# Designing a minibinder against Sphaerochaeta flavodoxin

The target is a flavodoxin from Sphaerochaeta, one of a family of small electron-carrying proteins. Its binding site combines a helical surface rich in aromatic side chains with a neighbouring cluster of loops.

Target sequence: MDIAVVYYSLEGHTDFIARKIWEQTGAVPIRLFPKKEFPNDGFKKYFWCGKSSMFHEKPELSNEPLQLDTYDTIVVGTPTWAGSMTSPIRSFLAKENLKGKQVYLFACNSGGKDDKCFAQMSKYLEDNTLKGWASFNQPTEENFETMKGEFDRFCEAIQAGKQYP

Starting binder, 87 residues: DEEALKEILSKFSPEERELFAVFLSYNAFDLSPEKAESFADAIFSFAEDPEAFMKEYGFDEEELEEFLKYAKALLKAFDKYKKKSGV

A model of the two together, with the target as the first chain:
Amino acid sequence: MDIAVVYYSLEGHTDFIARKIWEQTGAVPIRLFPKKEFPNDGFKKYFWCGKSSMFHEKPELSNEPLQLDTYDTIVVGTPTWAGSMTSPIRSFLAKENLKGKQVYLFACNSGGKDDKCFAQMSKYLEDNTLKGWASFNQPTEENFETMKGEFDRFCEAIQAGKQYP
Amino acid sequence: DEEALKEILSKFSPEERELFAVFLSYNAFDLSPEKAESFADAIFSFAEDPEAFMKEYGFDEEELEEFLKYAKALLKAFDKYKKKSGV
């Protein structure tokens, strides 16, 4: 089964989950890179990231063509910014116009609910089979054990091609 | 408008400033409580001295216009948050 994990990560939390999915399932990680990177320092980093998400911006991406035709299953991972997906993920979903895929979603949050984020993402995925989604609160190596049960069940569903939960 | 935003922010009570930081933690991704408080403090520093704010955080005039738009949107979202939390 050919599985790709398409994701964006700013603080490393989404990258951490994407790496764990790769380690457990072999799903190929594909990280998105906006052409104009967000600033790396303090207040301006969070300012521009939050603004871009709240205003539903779609920045240009610098990635090479992703060649997703060879993947039957796509996992899409995003931090939750201002109650929504990150702007690089919005650009990806809008541009790729995925069709005929089995799709799983995940979000990395700071403690808020991700329901609005997943609802907005699903609007780009109407021509696909949306198999479910998972939320992870600020995942790191240090706290991952607290969420490993849910993570394992998510990965098992992905590998089996089954709805999650 | 710069002056309208400054006036609105200057009227926040200490309790409202704390609640705003909590709101930011839940509505701005990947912010620990400490980072959310720092972010809130940075926004309130604008009300104290806009020129010092711009120098401290490296804003030019174009970036200031985008800051004003975002701050206005955050305040609108915060008002909804307050109503939902019963404040």
């Amino acid at each position: 089964m050919d599985i790709a994990v398409v994701y964006y990560s700013l603080e490393g939390h989404t990258d951490f989950i994407a790496r764990k999915i790769w380690e457990q399932t072999g799903a190929v990680p594909i990280r998105l890179f906006p052409k104009k990177e967000f600033p790396n320092d303090g207040f301006k980093k969070y300012f521009w990231c939050g603004k871009s998400s709240m205003f539903h911006e779609k920045p240009e991406l610098s990635n090479e063509p992703l060649q997703l035709d060879t993947y039957d299953t796509i996992v899409v991972g995003t931090p939750t910014w201002a109650g929504s997906m990150t702007s690089p993920i919005r650009s990806f979903l809008a541009k790729e116009n995925l069709k005929g895929k089995q799709v799983y979603l995940f979000a990395c949050n700071s403690g808020g609910k991700d329901d609005k984020c997943f609802a907005q993402m699903s609007k780009y995925l109407e021509d696909n089979t949306l198999k479910g989604w998972a939320s992870f609160n600020q995942p790191t190596e240090e706290n991952f054990e607290t969420m490993k049960g849910e993570f394992d069940r998510f990965c098992e569903a992905i590998q089996a091609g089954k709805q999650y939960p | 408008d710069e002056e309208a935003l400054k006036e609105i922010l200057s009227k926040f009570s200490p309790e409202e400033r704390e609640l705003f930081a909590v709101f930011l933690s839940y509505n701005a991704f990947d912010l620990s409580p400490e980072k959310a408080e720092s972010f809130a403090d940075a926004i309130f520093s604008f009300a104290e001295d806009p020129e010092a704010f711009m120098k401290e955080y490296g804003f030019d005039e174009e970036e200031l216009e985008e800051f004003l738009k975002y701050a206005k949107a955050l305040l609108k979202a915060f008002d909804k948050y307050k109503k939902k939390s019963g404040v």

On the target, the helical surface includes F43, K44, Y46, F47, W48, K51, M54 and F55, while the loop region takes in E11, H13, P79 to G83, C108 to G112, and Q138. The starting binder covers the first with its third, fourth and fifth helices and reaches the second with the loop after its second helix. Each candidate alters the running best, which is initially the starting binder. All structures and mutation effects here are computed predictions, with none measured experimentally.

1. D30M replaces a binder loop aspartate that hydrogen-bonds to target H13 and makes a backbone hydrogen bond with target S110. The modelled interface after D30M is plausibly far less stable. No reliable bound arrangement emerges, perhaps because a long, nonpolar methionine cannot stand in for a compact hydrogen-bond acceptor.

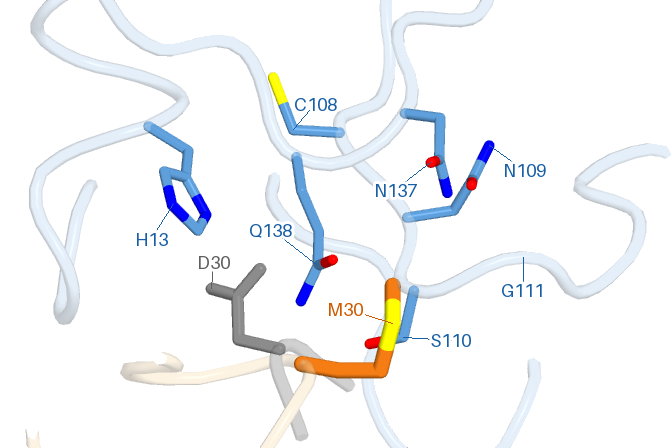
D30M on the earlier pose near target H13 and S110, with the old side chain gray, the new one orange and target residues blue. Dashes in these pictures mark polar contacts in a single prediction; the text follows the consensus of the predictions, so the two can differ.

2. F29Q changes the adjacent binder residue, a phenylalanine that only grazes target C49, T80, W81, A82 and S110. The predicted affinity conferred by F29Q trails that of the running best by a wide margin, and the binder's placement becomes uncertain. Such light contacts hardly explain the loss, though the ring may help hold the loop in shape.

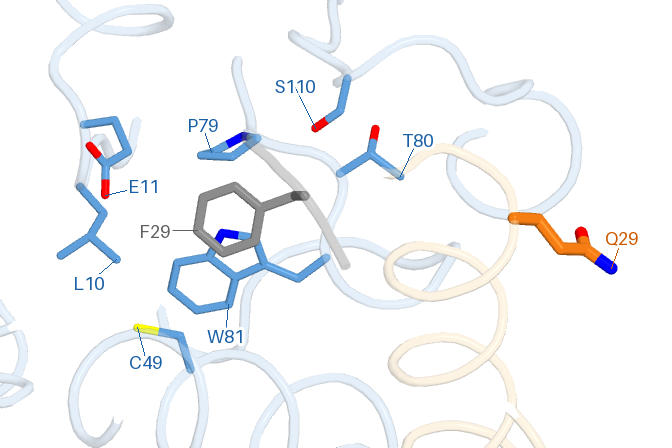
F29Q on the earlier pose, near target C49, T80, W81 and S110.

3. S25D puts a negative charge in the binder's second helix, where serine just brushes target S110. This mutation is expected to leave binding about as it is, so it is not adopted. The aspartate makes no lasting target contact, which probably explains why the charge is tolerated. Elsewhere, binder K35 comes to rest against target Y46.

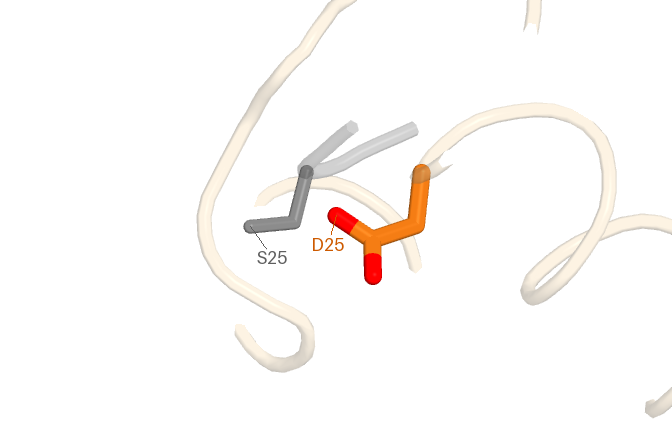
S25D, with no target residue near enough to be drawn.

4. Y70K alters the binder's fifth helix, where tyrosine lies against target F47, G50, K51 and M54. Under Y70K, predicted affinity drops sharply, and the complex cannot be placed with confidence. Lysine likely fails to cover this largely nonpolar patch as a ring does, and it brings a positive charge close to target K51.

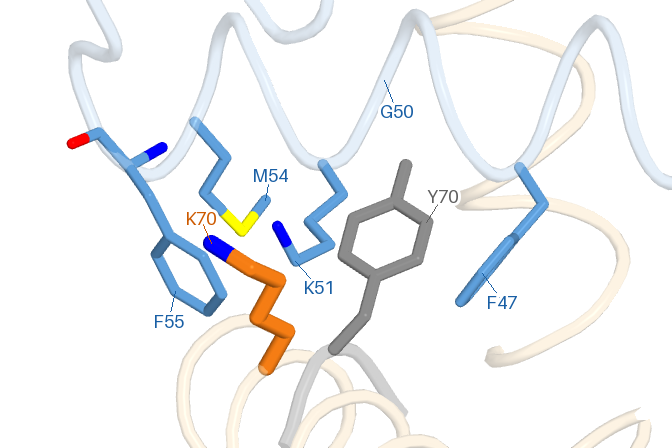
Y70K on the earlier pose, among target F47, G50, K51, M54 and F55.

5. S32N enlarges a binder loop serine that has only a glancing contact with target Q138. Compared with the running best, S32N is predicted to reduce affinity greatly. There is no trustworthy bound structure, and the serine's marginal contact does not account for the result.

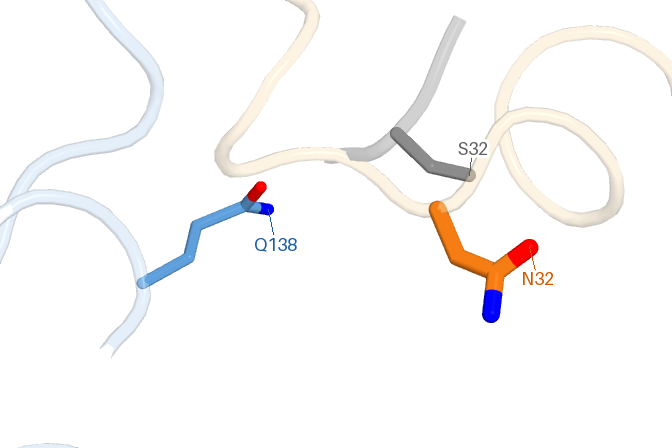
S32N on the earlier pose, beside target Q138.

6. F53L shrinks a residue of the binder's fourth helix that sits against target F43. The modelled interface after F53L is plausibly less stable. Leucine still reaches F43, but binder I43 no longer does. Target K44 gains a backbone hydrogen bond with binder Y57, while losing one with binder G58 and its salt bridge to binder E63. The smaller side chain seems to unsettle the packing around the target's ring.

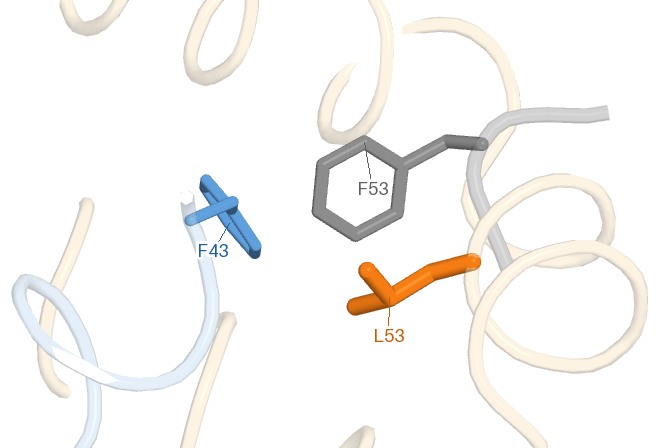
F53L beside target F43, with the old binder laid onto the new pose.

7. D30Q lengthens and neutralizes the binder aspartate that bonds with target H13 and S110. The computed affinity conferred by D30Q falls short of the running best. Glutamine gives up both bonds, instead touching target G83 and hydrogen-bonding to the backbone of target K113. Polarity alone appears insufficient here, so length or charge probably matters too.

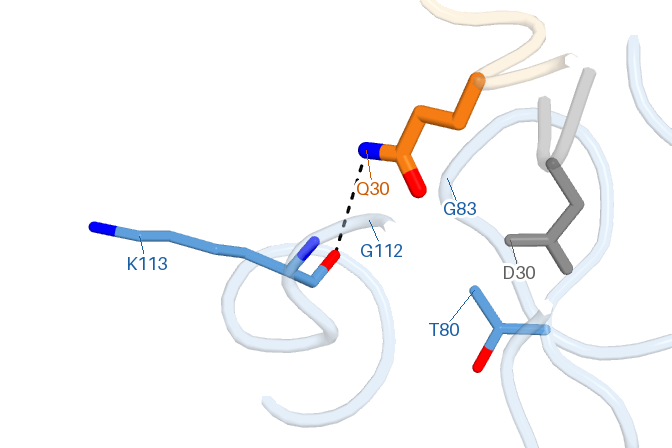
D30Q near target T80, G83, G112 and K113, with the old binder laid onto the new pose.

8. Y70F removes the hydroxyl from the binder ring that covers target F47, G50, K51 and M54. The mutation is predicted to strengthen binding, and this candidate becomes the running best. Phenylalanine keeps the contacts with F47, K51 and M54, while binder D30 now also touches target N109. Taken with Y70K, this suggests that the patch favors a plain hydrophobic ring, with no polar tip to bury.

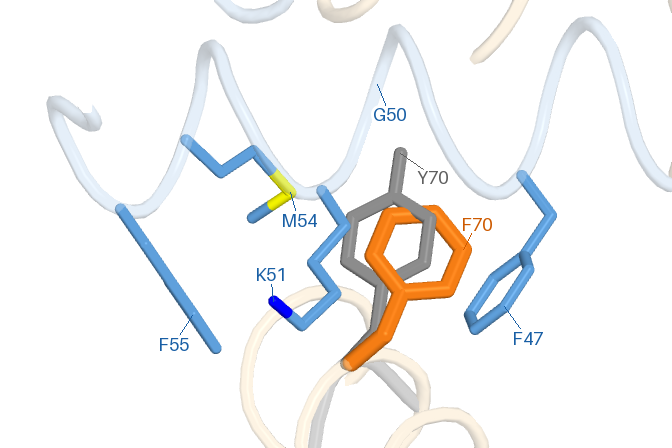
Y70F among target F47, G50, K51, M54 and F55.

9. D30T swaps out a binder aspartate that now touches target N109, hydrogen-bonds to the backbone of target S110 and pairs backbone to backbone with target T80. Under D30T, computed affinity moves steeply downward, with no dependable docking. Threonine is short and polar, but it is uncharged and branches next to the backbone, and either feature could upset this bonding pattern.

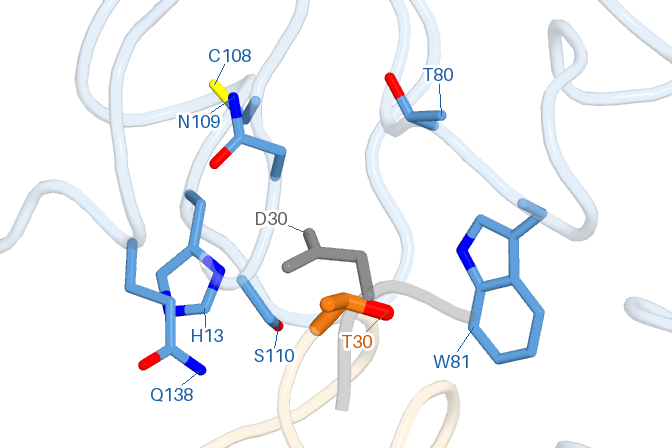
D30T on the earlier pose, near target H13, T80, N109 and S110.

10. L74F places a ring in the binder's fifth helix, where leucine rests on target M54. Against the running best, L74F is predicted to reduce affinity severely. The binder has no well-defined position on the target. Both side chains are hydrophobic, so the likely problem is fit, as phenylalanine is bulkier and more rigid.

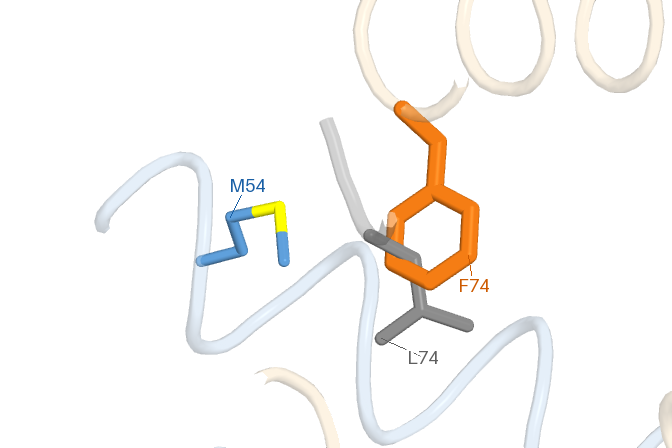
L74F beside target M54.

11. N27Y and D30L arrive together. Binder N27 only skims target G83, whereas binder D30 engages target T80, N109 and S110. The modelled interface after the pair is plausibly much less stable, and no convincing complex forms. Losing the aspartate could be enough, given the earlier substitutions there, but the effect of N27Y cannot be separated out.

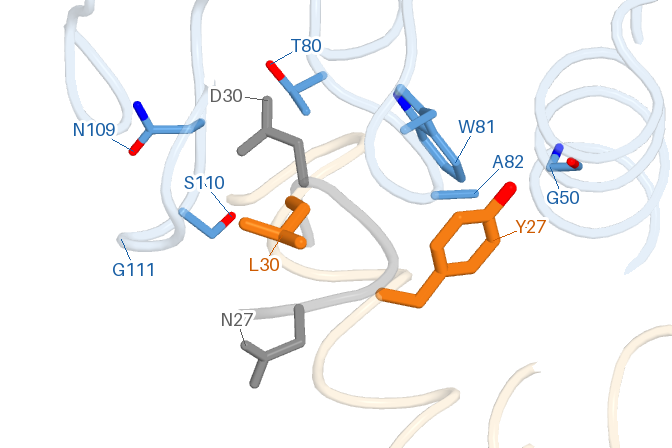
N27Y and D30L on the earlier pose, near target T80, A82, N109 and S110.

12. A28Y enlarges an alanine at the end of the binder's second helix, whose backbone hydrogen-bonds to that of target A82. The predicted affinity conferred by A28Y exceeds that of the running best, so the mutation is carried forward. Tyrosine keeps that bond, adds a second backbone bond with target G83, and lies against target M54, A82 and G83. Binder F29 shifts from target G50 to A82, and binder A73 from target F55 to M54. The ring appears to fill unused space between the target's helix and loop.

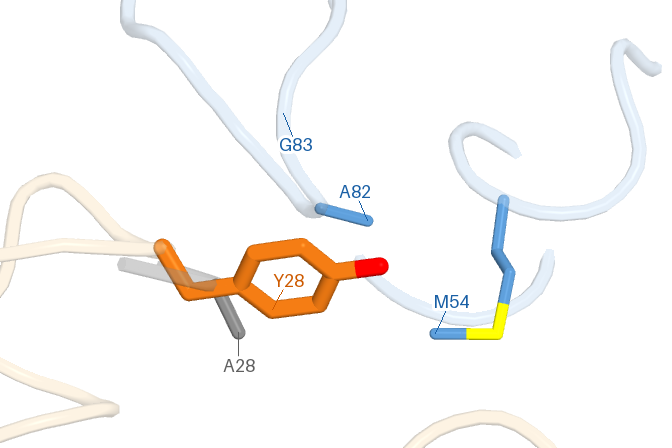
A28Y with target M54, A82 and G83.

13. F67Y adds a hydroxyl to a ring in the binder's fifth helix that contacts target F43 and F47. The mutation is expected to leave binding essentially unchanged and is not kept. Tyrosine holds both contacts, and binder F29 regains target G50. Unlike binder position 70, this spot seems indifferent to the hydroxyl.

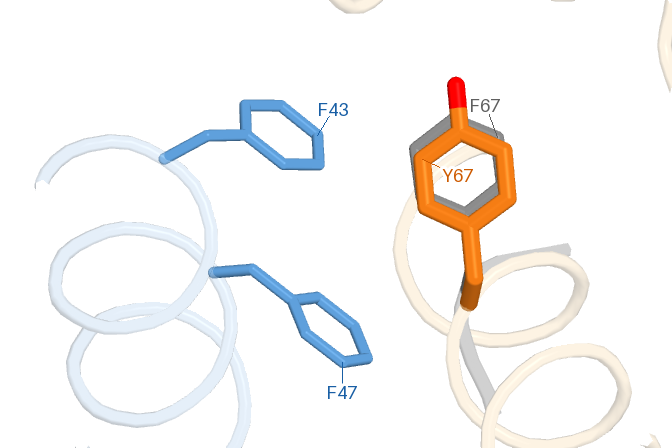
F67Y against target F43 and F47.

14. D30T and L31N change adjacent binder loop residues. D30 bonds with target H13 and T80 and nestles against P79, C108 and N109. L31 contacts target E11, Y46 and W81, with backbone hydrogen bonds to S110 and Q138. Under the two mutations, predicted affinity falls a long way, and the binding geometry is unresolved. D30T alone was already very damaging in an earlier design, so this says little about L31N.

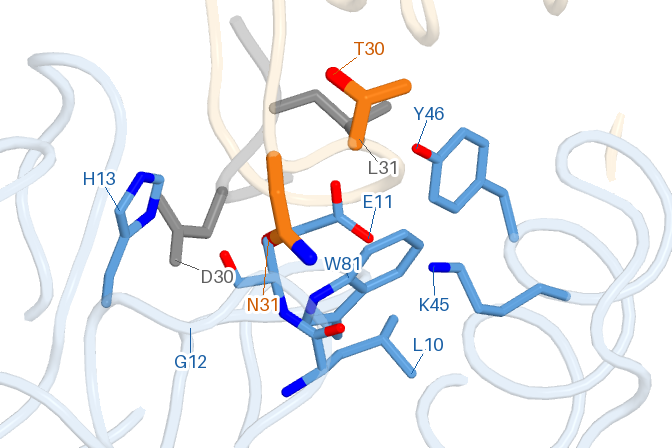
D30T and L31N on the earlier pose, near target E11, H13, Y46 and W81.

15. F59L trims a binder loop phenylalanine that touches target F43, K44 and F47. Compared with the running best, F59L is predicted to roughly preserve affinity, and the phenylalanine stays. Leucine retains only the K44 contact, while binder I43 slips off target F43. Other binder rings, including F39 and F67, may cover these target aromatics well enough.

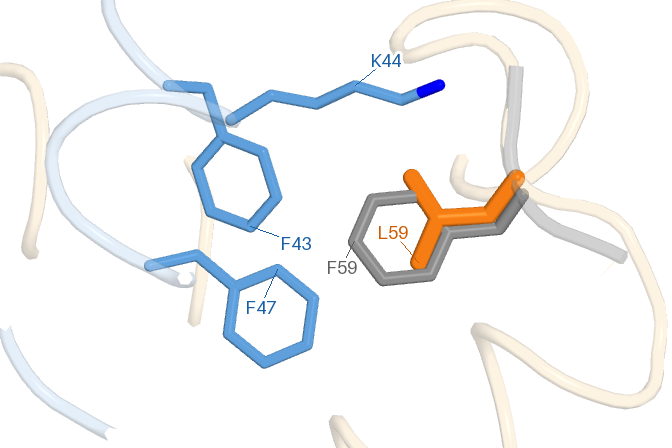
F59L near target F43, K44 and F47.

16. K35N and E63A remove two binder charges. K35, in the third helix, forms a salt bridge with target E11 and leans on target Y46. E63, in the fifth, forms one with target K44 and touches target W48. The modelled interface after both mutations is plausibly more stable, making this the running best. Asparagine contacts and hydrogen-bonds to Y46, while alanine still meets W48. Binder D30, Y57 and K69 gain contacts with target W81, K44 and F55 respectively, though binder G58 and F59 let go of K44. The salt bridges may have been worth little, as is common near solvent, but neither mutation can be credited alone.

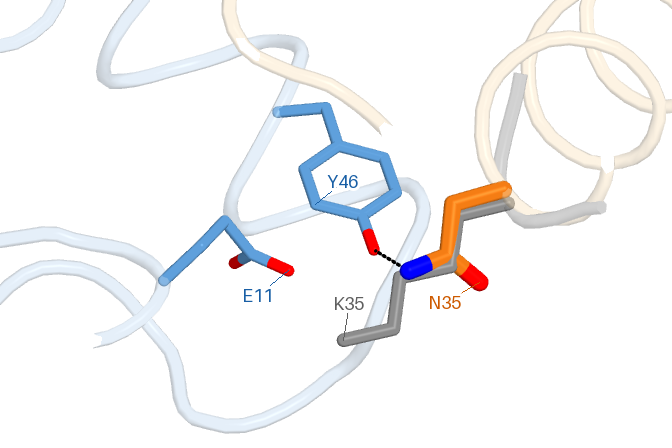
K35N with target E11 and Y46.

17. L31P replaces the binder leucine that sits against target E11, Y46 and W81 and makes a backbone hydrogen bond to target Q138. The predicted affinity conferred by L31P lags far behind the running best, with no credible bound structure. Proline has less nonpolar reach, lacks a backbone NH and restricts the loop's shape, and any of these could be responsible.

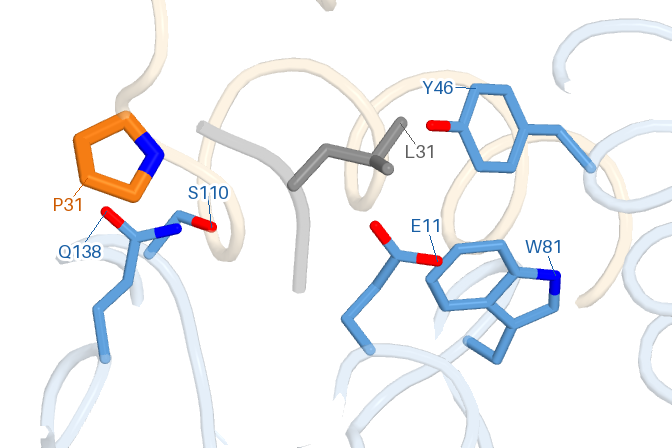
L31P on the earlier pose, near target E11, Y46, W81, S110 and Q138.

18. L74D introduces a charge where the binder's leucine meets target M54. The mutation is predicted to weaken binding greatly. Aspartate only grazes target Y46 and M54. The binder also shifts: its Y28 loses both backbone bonds to target A82 and G83, and its N27 pairs with A82 instead. Together with L74F, this suggests that the position needs both leucine's nonpolar character and its shape.

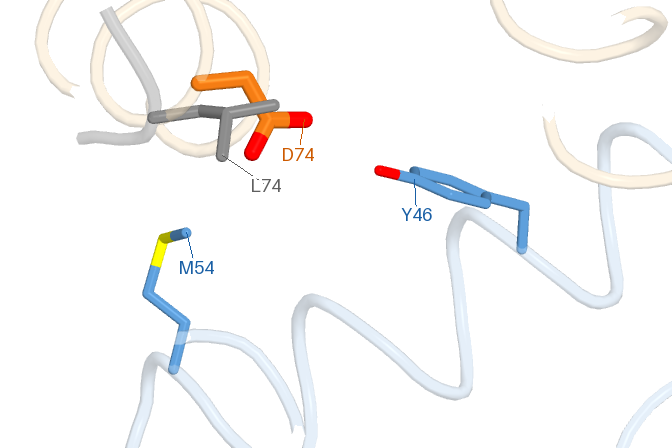
L74D near target Y46 and M54.

The best design overall is candidate 16, which carries A28Y, K35N, E63A and Y70F. Its interface is modelled with confidence, and it is predicted to bind far better than the starting binder.

Final sequence: DEEALKEILSKFSPEERELFAVFLSYNYFDLSPENAESFADAIFSFAEDPEAFMKEYGFDEEALEEFLKFAKALLKAFDKYKKKSGV

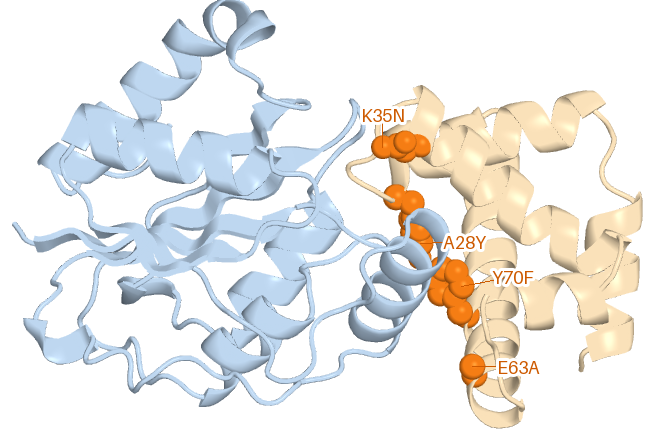
The final complex, with the target pale blue, the binder pale orange and the changed side chains as orange spheres.

Against the target's loops, the predictions favor an intact binder segment from positions 28 to 32. Tyrosine at 28 spans target M54, A82 and G83, and aspartate at 30 bonds to target H13 and T80. Every candidate that replaces this aspartate is predicted to bind less well. Binder F29, L31 and S32 also look best left alone, although the role of S32 is unexplained.

On the target's helical surface, the predictions favor nonpolar side chains that fit closely. That means phenylalanine at binder position 53 against target F43, phenylalanine at 70 against target F47 and M54, and leucine at 74 against M54. Binder positions 25, 59 and 67 tolerate the substitutions tried, and asparagine at 35 with alanine at 63 is preferred, as a pair, to the original salt bridges. The changes to avoid are charges at binder positions 70 and 74, a ring at 74, a smaller side chain at 53 and proline at 31.